User: What surface of the transcriptional regulator BetI does this minibinder cover?

Target: IALIARLAGVSNGIISHYFQDKNGLIAATMRHLMNALIQTVRDRRQALTDDSPRAHLQVIIEGNFDASQVNGPAMKAWLAFWATSMHHPSLHRLQRINDHRLYSNLCCQFRRALPLEQARNAARWLAALIDGLWLRGALSGDAFDTE

Starting binder: SYLEEFLDLFDEGASQSEFQRFASRALKHLAREALRELNKHEREAKKALKTNPENAEAIREKLRMIEGMKKAAREIIAA

Structure prediction before any mutation:
């Protein structure tokens, strides 16, 4: 939970008009990656015959760890996005939309078996674990290239 | 995997305290692993700053990001 959010809070001192074209490219790249994630989840959900909450939760998890999301370029793009989004309102809004989408999808499934507040807590915890595991993978790779 | 174990707790009807204890332990473990990788990246970036001054600004930005991530990981571990 806090690790990804605090990463977004770390960036300092780089804001200028000079980076506006770069932020547009970042936003376009992130919309592409987010659409790929959404489509992966949709395709896998359509193939399900087991309608249980667990099966749907597993599909959401698998989408977040799909090859389209865990390759080197994709991970580098996600890390750059999170680092930059705090300084730029349009990127920040996109980041919040993406975070809310994951949370809402998870909560919808937990709600099928848990009271509302318990489902919200479970969704927050699972989202944090997904992000933490994803981040561990990214840090182990070469997403932090030094030039 | 932590994700499969979390779902197992859900299937078993675990209490909210059981969910919280599991998630907290798993996130602390992940934070410790992240610190290990961040220390490695920090050492590499500091070396690169000495050998590649042409890119010093980009490298310093990366070091600032690393330091903030380390602070966040330490706070998770301490909680």
């Amino acid at each position: 939970i806090a690790l990804i959010a605090r990463l977004a809070g770390v960036s300092n001192g780089i804001i200028s008009h000079y980076f506006q074209d770069k932020n547009g490219l970042i936003a376009a790249t992130m919309r592409h990656l987010m659409n790929a994630l959404i489509q992966t989840v949709r395709d896998r959900r359509q193939a399900l015959t087991d309608d249980s909450p667990r099966a749907h939760l597993q599909v959401i998890i698998e989408g977040n760890f799909d090859a389209s999301q865990v390759n080197g370029p994709a991970m580098k793009a996600w890390l750059a996005f999170w680092a930059t989004s705090m300084h730029h309102p349009s990127l920040h809004r996109l980041q919040r939309i993406n975070d809310h989408r994951l949370y809402s999808n998870l909560c919808c499934q937990f709600r099928r078996a848990l009271p509302l507040e318990q489902a919200r807590n479970a969704a927050r915890w699972l989202a944090a674990l997904i992000d933490g595991l994803w981040l561990r993978g990214a840090l182990s790779g070469d997403a932090f290239d030094t030039e | 995997s932590y994700l499969e174990e979390f779902l197992d707790l859900f299937d078993e009807g675990a209490s909210q305290s059981e969910f919280q204890r599991f998630a907290s332990r798993a996130l602390k473990h992940l934070a410790r692993e992240a610190l290990r990788e961040l220390n490695k990246h920090e050492r590499e970036a500091k070396k690169a700053l000495k050998t590649n001054p042409e890119n010093a600004e980009a490298i310093r930005e990366k070091l600032r990001m690393i330091e903030g991530m380390k602070k966040a990981a330490r706070e998770i571990i301490a909680a």

Reply: It covers a mostly helical, largely hydrophobic surface. Binder helix 1 lies against target residues including Arg54, Leu57, Phe110 and Leu129. Helix 2 runs from the target's Trp125 past Arg136 to Leu139, and helix 3 reaches its Ala83 and the loop residue Phe144. All structures and binding effects discussed here are computed, not measured. Each trial mutates the best binder so far, called the parent sequence, and only an improvement replaces it.

User: What do p.Ala34Ser and p.Glu37Gln do in helix 2?

Reply: Predicted binding is stronger, and both enter the parent sequence. Ala34 only grazes the target's Leu139, while Ser34 also brushes Leu135 and Arg136. Gln37 rests on target Leu139 as the glutamate does, but without the charge. These small differences do not clearly explain the gain.

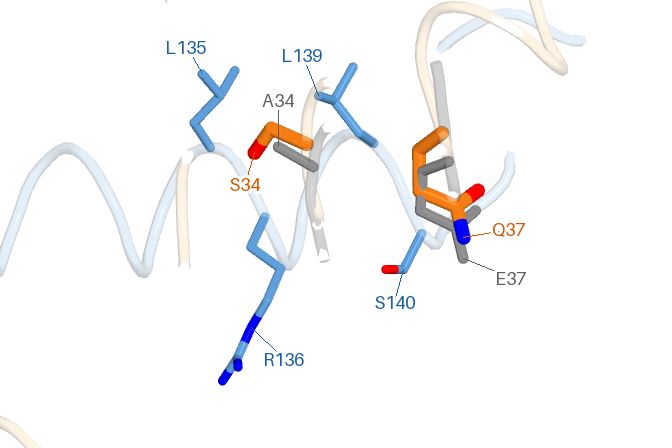
Mutations p.Ala34Ser and p.Glu37Gln near Leu135, Arg136 and Leu139, with old side chains gray, new ones orange and target residues blue. Each close-up shows one of several predicted models, with close polar atoms joined by dashes; some don't hold up in repeat predictions, and the text doesn't count them.

User: What about p.Glu33Tyr with p.Lys62Ile?

Reply: The pair is strongly disfavored by the calculation. In helix 2, Tyr33 still touches target Arg136 and adds Ser140, but cannot form the glutamate's salt bridge. In helix 3, Lys62 packs against target Phe144 and hydrogen-bonds to its backbone. Ile62 does neither, which may release that loop.

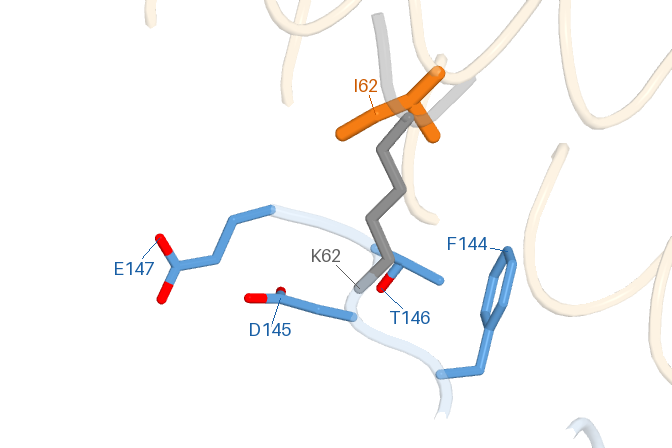
Mutation p.Lys62Ile beside the target loop from Phe144 to Glu147.

User: And p.Gln16Arg with p.Leu27Ala, both in helix 2?

Reply: Predicted binding is far weaker. In the parent sequence, Gln16 hydrogen-bonds to target Asn121 and touches Gln118 and Trp125, while Leu27 covers target Ala128 and Leu129. The mutant cannot be placed reliably, so its contacts are unknown. Losing leucine's hydrophobic bulk is one possible cause.

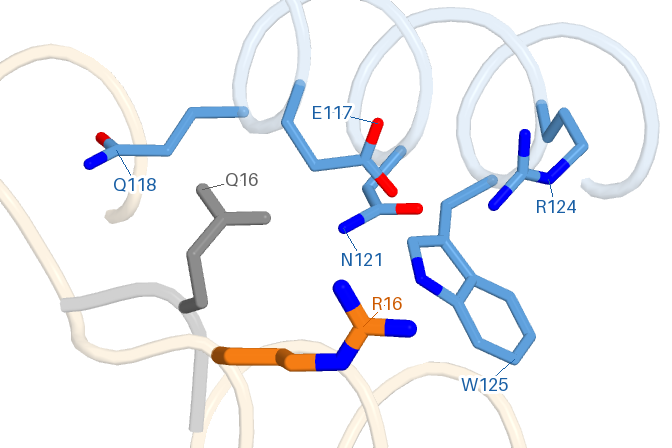
Mutation p.Gln16Arg near target Gln118, Asn121 and Trp125.

User: How do p.Lys62Leu and p.Met65Gln fare in helix 3?

Reply: They are expected to hurt. Leu62 loses the lysine's hold on target Phe144. Met65 touches target Leu79, Ala83 and Phe144, whereas Gln65 keeps only Ala83. The binder also shifts, and its His41 leaves Phe144, again suggesting a looser grip on the loop.

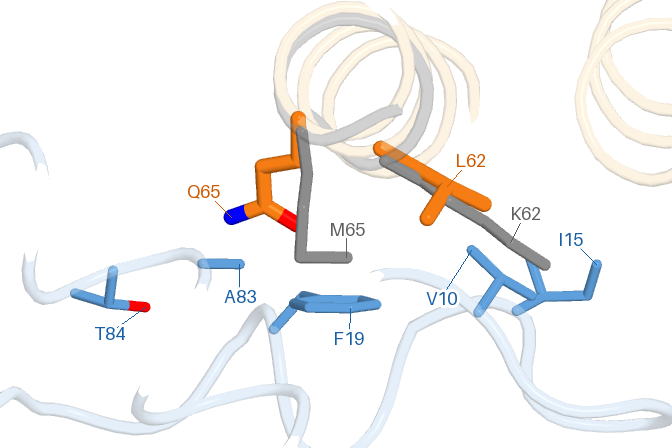
Mutations p.Lys62Leu and p.Met65Gln, with the old binder overlaid on the new pose, near target Phe19, Ala83 and Thr84.

User: What happens with p.Tyr2His and p.Glu33Lys?

Reply: Together they are predicted to weaken binding. In helix 1, His2 gives up the tyrosine's contact with target Leu133. Lys33 puts a positive charge beside target Arg136 in place of a salt bridge. Either lost packing or repulsion could be responsible.

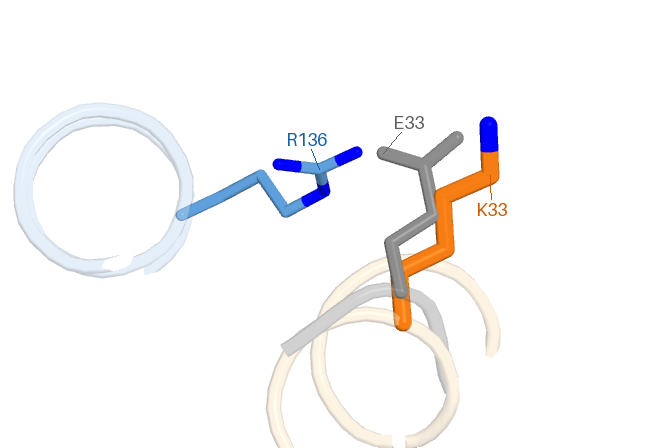
Mutation p.Glu33Lys beside target Arg136.

User: How about p.Gln20Tyr and p.Leu30Ile?

Reply: Predicted binding is about the same, so the parent sequence stays. Both helix 2 positions keep their target partners: Trp125 for residue 20, and Gly132, Leu133 and Arg136 for residue 30. Isoleucine seems an adequate substitute for the similarly sized leucine, although binder Gln37 loses contact with target Leu139.

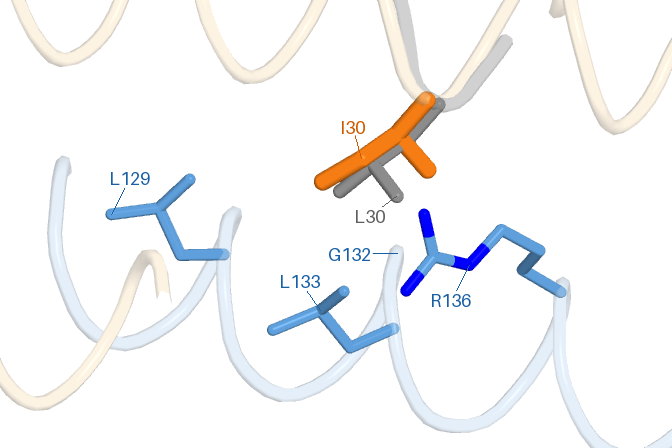
Mutation p.Leu30Ile among target Gly132, Leu133 and Arg136.

User: What do p.Glu4Gln and p.Glu61Leu change?

Reply: The calculation has no real preference. In helix 1, Glu4 hardly reaches target Arg54, while Gln4 hydrogen-bonds to Arg54 and Gln58. In helix 3, Leu61 meets target Tyr18, where the glutamate has no stable partner. Added contacts do not necessarily improve a design.

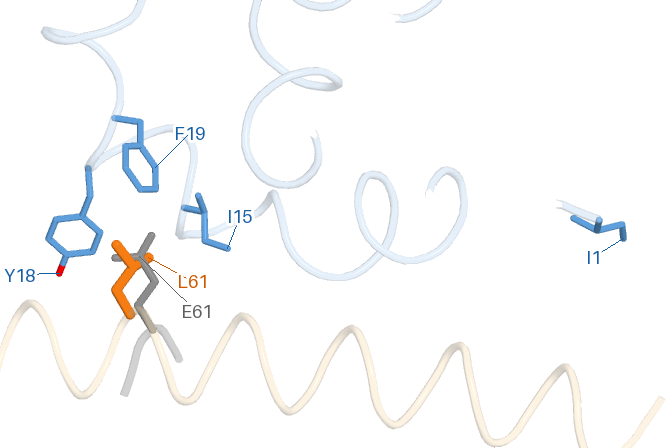
Mutation p.Glu61Leu near target Ile15, Tyr18 and Phe19.

User: And p.Phe6Tyr with p.Leu30Tyr?

Reply: This trial is disfavored by the calculation. Phe6, in helix 1, sits among target Phe110, Ala122, Trp125, Leu126 and Leu129. Tyr6 hydrogen-bonds to the Ala122 backbone but loses Phe110. Tyr30 adds target Leu129, while binder Tyr2 and Gln16 lose packing. The hydroxyl may suit that hydrophobic pocket poorly, or the larger residue 30 may displace its neighbors.

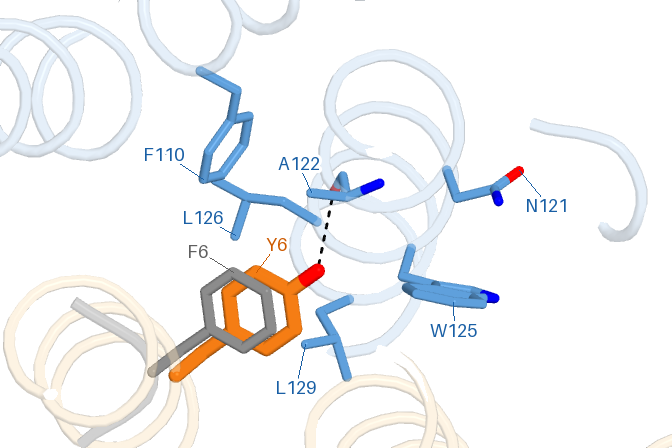
Mutation p.Phe6Tyr among target Phe110, Ala122, Trp125 and Leu129.

User: What is the effect of p.Lys62Arg and p.Met69Ala?

Reply: Predicted binding is weaker. Arg62 keeps the charge but not the contacts with target Phe144, so charge alone appears insufficient. Further along helix 3, Ala69 loses the methionine's contact with Phe144 and only skims target Leu79 and Leu135.

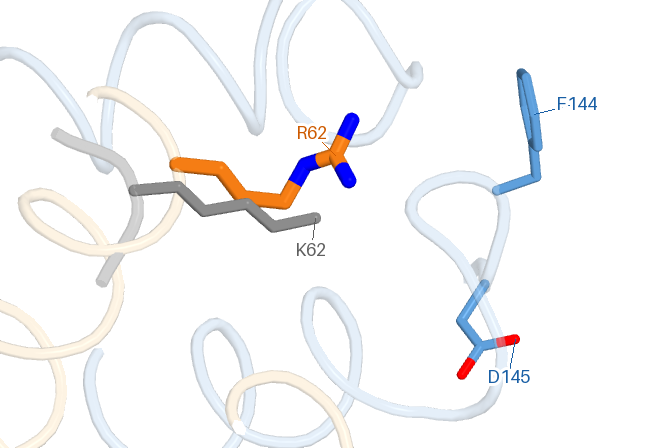
Mutation p.Lys62Arg beside target Phe144 and Asp145.

User: What of p.Gln20Trp with p.Lys62Tyr?

Reply: These mutations are expected to hurt. Trp20 lies against target Trp125 just as glutamine does. Tyr62, however, loses both the backbone hydrogen bond and the packing at target Phe144, and binder Met65 leaves that residue too. The loop is the likelier source of the penalty.

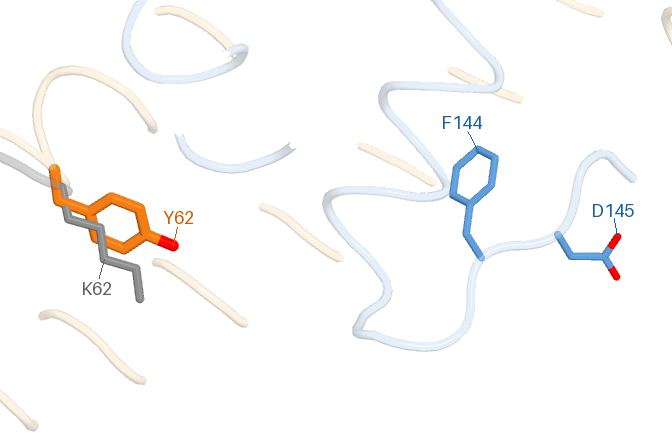
Mutation p.Lys62Tyr near target Phe144 and Asp145.

User: How do p.Asp11Glu and p.Met65Gln compare with the parent sequence?

Reply: Predicted binding is essentially unchanged. Glu11, in helix 1, preserves the salt bridge to target Arg54. Gln65 again keeps target Ala83 while losing Leu79 and Phe144. Its tolerance here suggests that p.Lys62Leu is the more costly half of their earlier pairing.

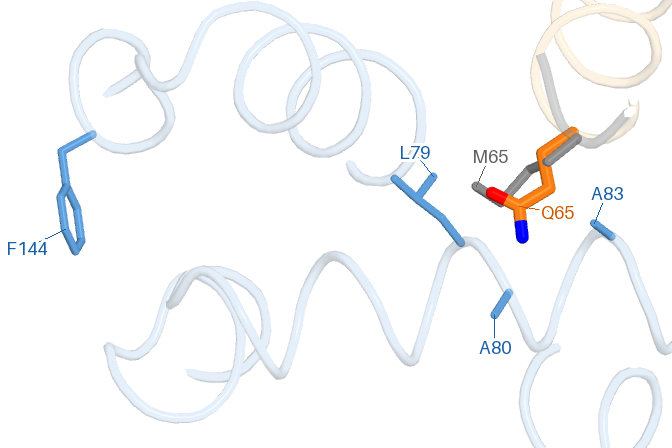
Mutation p.Met65Gln near target Leu79, Ala83 and Phe144.

User: What comes of p.Ser34Ile and p.His41Trp in helix 2?

Reply: They are predicted to weaken binding greatly. Ile34 presses against target Leu135, Arg136 and Leu139, which serine only brushes. Trp41 touches Leu139 but loses the histidine's hydrogen bond to that backbone and its contact with target Phe144. Binder Lys62 also lets go of Phe144. The added bulk may push the loop away.

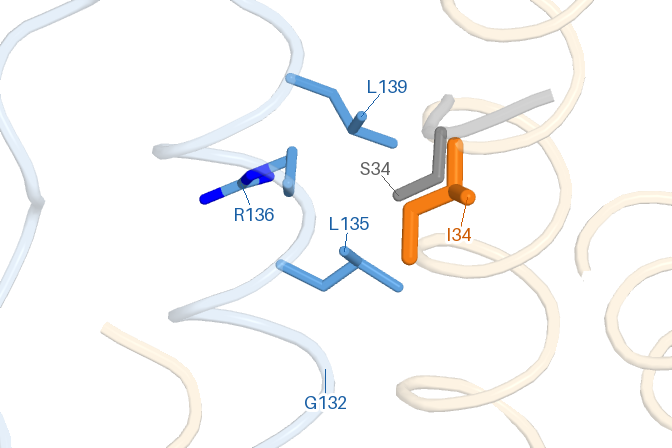
Mutation p.Ser34Ile among target Leu135, Arg136 and Leu139.

User: What about p.Gly68Phe and p.Met69Phe in helix 3?

Reply: The pair is favored by the calculation, and both join the parent sequence. Gly68 has no stable target contact, whereas Phe68 lies against Trp82 and Ala83. Phe69 trades the methionine's contact with target Phe144 for Leu79, Trp82 and Leu135. The rings probably bury a hydrophobic patch that is otherwise poorly covered, though this trial cannot divide the credit.

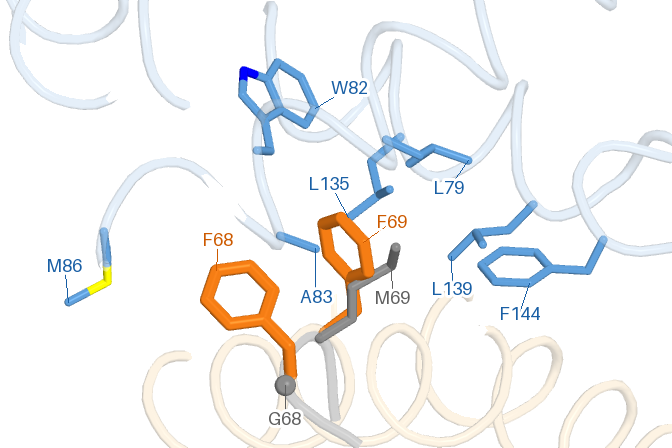
Mutations p.Gly68Phe and p.Met69Phe near target Leu79, Trp82, Ala83 and Leu135.

User: And p.Phe22Gly with p.Met65Phe?

Reply: Predicted binding is much weaker. Phe65 keeps target Ala80 and Ala83 and adds Thr84, but loses Leu79 and Phe144. Phe22 only grazes target Leu129, and Gly22 has no lasting contact. Glycine may destabilize the binder's own helix, or the rigid ring at 65 may fit poorly.

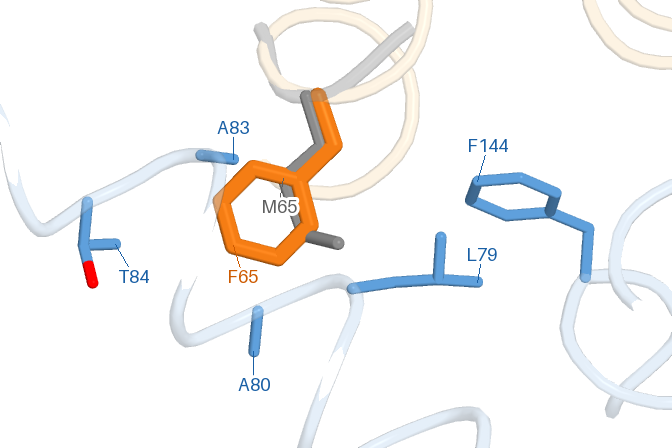
Mutation p.Met65Phe near target Leu79, Ala83, Thr84 and Phe144.

User: How do p.Gln16Asn and p.Glu33Leu fare?

Reply: They are expected neither to help nor to hurt. The shorter Asn16 keeps target Gln118 but loses Asn121 and Trp125. Leu33 rests against target Arg136 without a salt bridge. That bridge seems dispensable, although new contacts from binder Phe19 and Ala23 to target Ala122 and Leu129, respectively, may compensate.

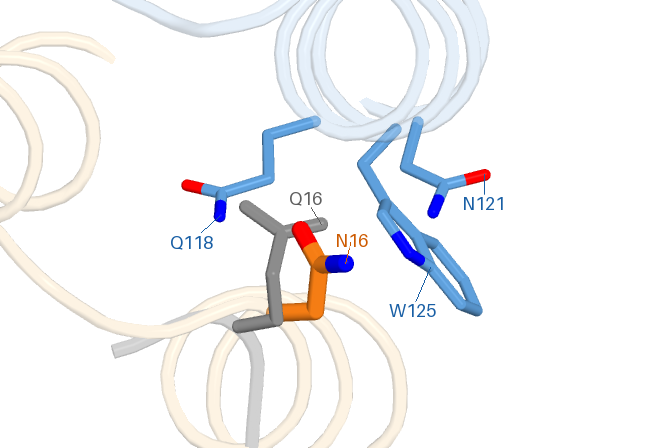
Mutation p.Gln16Asn beside target Gln118, Asn121 and Trp125.

User: What do p.Glu33Asp and p.Phe68Tyr do?

Reply: Predicted binding stays about level. Both mutations are conservative: Asp33 retains the salt bridge to target Arg136, and Tyr68 stays on target Trp82 and Ala83 while adding Met86. Binder Met65 loses target Ala80.

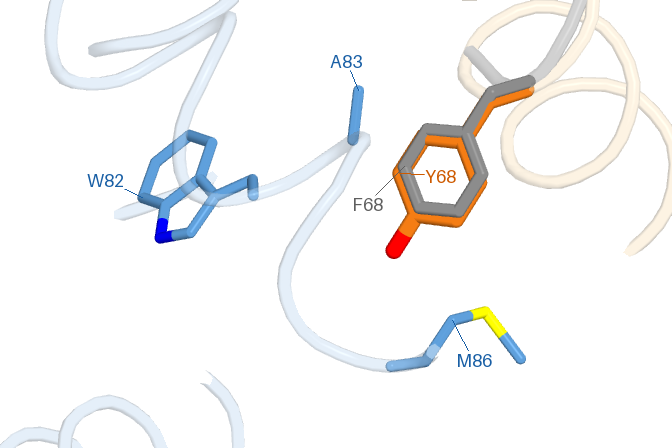
Mutation p.Phe68Tyr near target Trp82, Ala83 and Met86.

User: What happens with p.Phe10Leu and p.Phe68Leu?

Reply: The calculation strongly disfavors them. In the parent sequence, Phe10 of helix 1 fills a pocket of target Pro53, Leu57, Phe110, Ala113 and Leu114, while Phe68 covers target Trp82 and Ala83. The smaller Leu10 may underfill its pocket, but no reliable arrangement of the mutant complex emerges to confirm this.

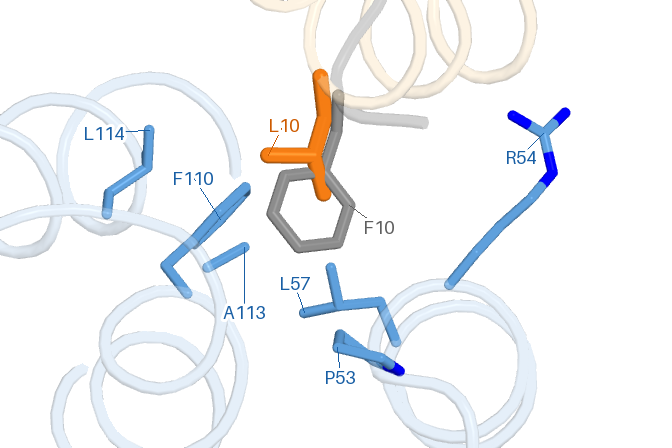
Mutation p.Phe10Leu among target Pro53, Leu57, Phe110 and Leu114.

User: And p.Gln37Phe together with p.Phe68Tyr?

Reply: No clear change in binding is predicted. Phe37 extends the glutamine's contact with target Leu139 to Arg136 and Ser140. Tyr68 keeps the ring's packing and hydrogen-bonds to the backbone of target Trp82. The contacts do not explain why these additions bring no gain.

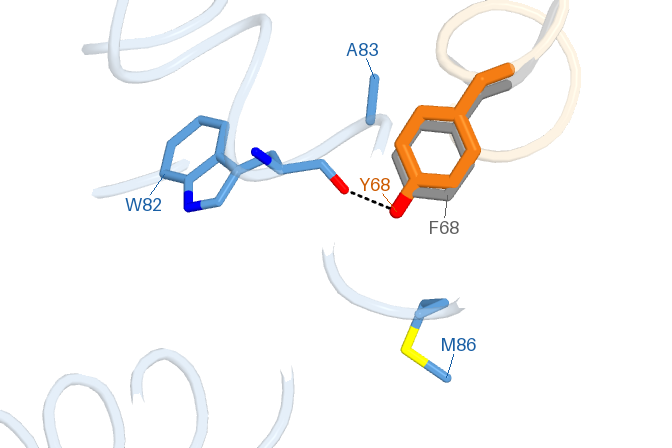
Mutation p.Phe68Tyr beside target Trp82, Ala83 and Met86.

User: How about p.Gln16Asn with p.Phe68Ala?

Reply: Predicted binding is about the same, and the parent sequence stands. Asn16 hydrogen-bonds to target Asn121 but leaves Gln118 and Trp125. Ala68 touches target Met86 instead of Trp82 and Ala83. Since this ring appears expendable, Phe69 may supply most of the earlier gain, though no trial isolates it.

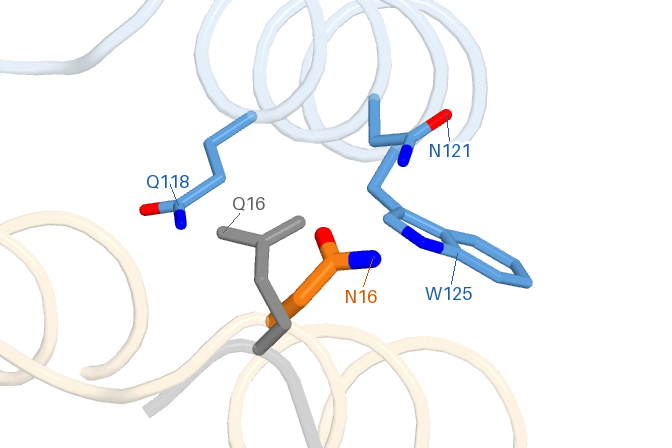
Mutation p.Gln16Asn near target Gln118, Asn121 and Trp125.

User: Which design is best overall, and what does this target want from a binder?

Reply: The best carries p.Ala34Ser, p.Glu37Gln, p.Gly68Phe and p.Met69Phe. Its predicted binding is far stronger than the starting binder's, and its interface is modelled with confidence.

Final binder: SYLEEFLDLFDEGASQSEFQRFASRALKHLARESLRQLNKHEREAKKALKTNPENAEAIREKLRMIEFFKKAAREIIAA

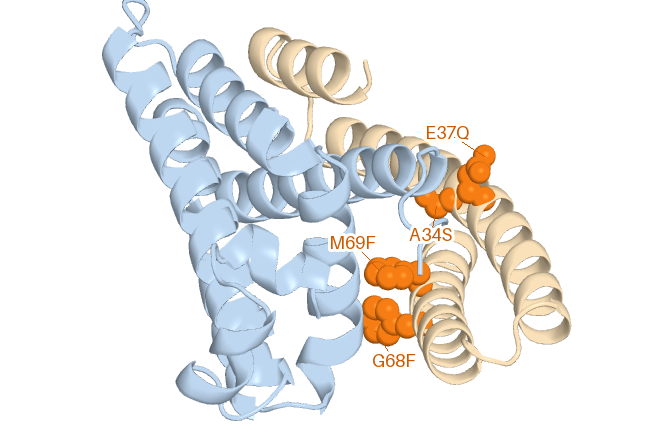
The final complex, with the target pale blue, the binder pale orange and side chains that differ from the start as orange spheres.

Because the mutations come in pairs, lessons about single positions are inferences. The predictions favor a hydrophobic face built from binder Leu3, Phe6, Phe10, Leu27 and a leucine or isoleucine at 30, with an acid at 11 facing target Arg54. They favor binder His41 and Lys62, which hydrogen-bond to the target backbone at Leu139 and Phe144, alongside a small Ser34 and an uncharged residue 37. They also favor a large hydrophobic ring at binder position 69, against target Leu79, Trp82 and Leu135.

Binder position 68 is more permissive, while 16 tolerates asparagine, 20 tyrosine, 33 aspartate or leucine, and 65 glutamine. The calculation disfavors designs that replace Lys62, shrink Phe10, Phe22 or Leu27, add a hydroxyl to Phe6, enlarge 34 and 41 together, or set a positive charge beside target Arg136.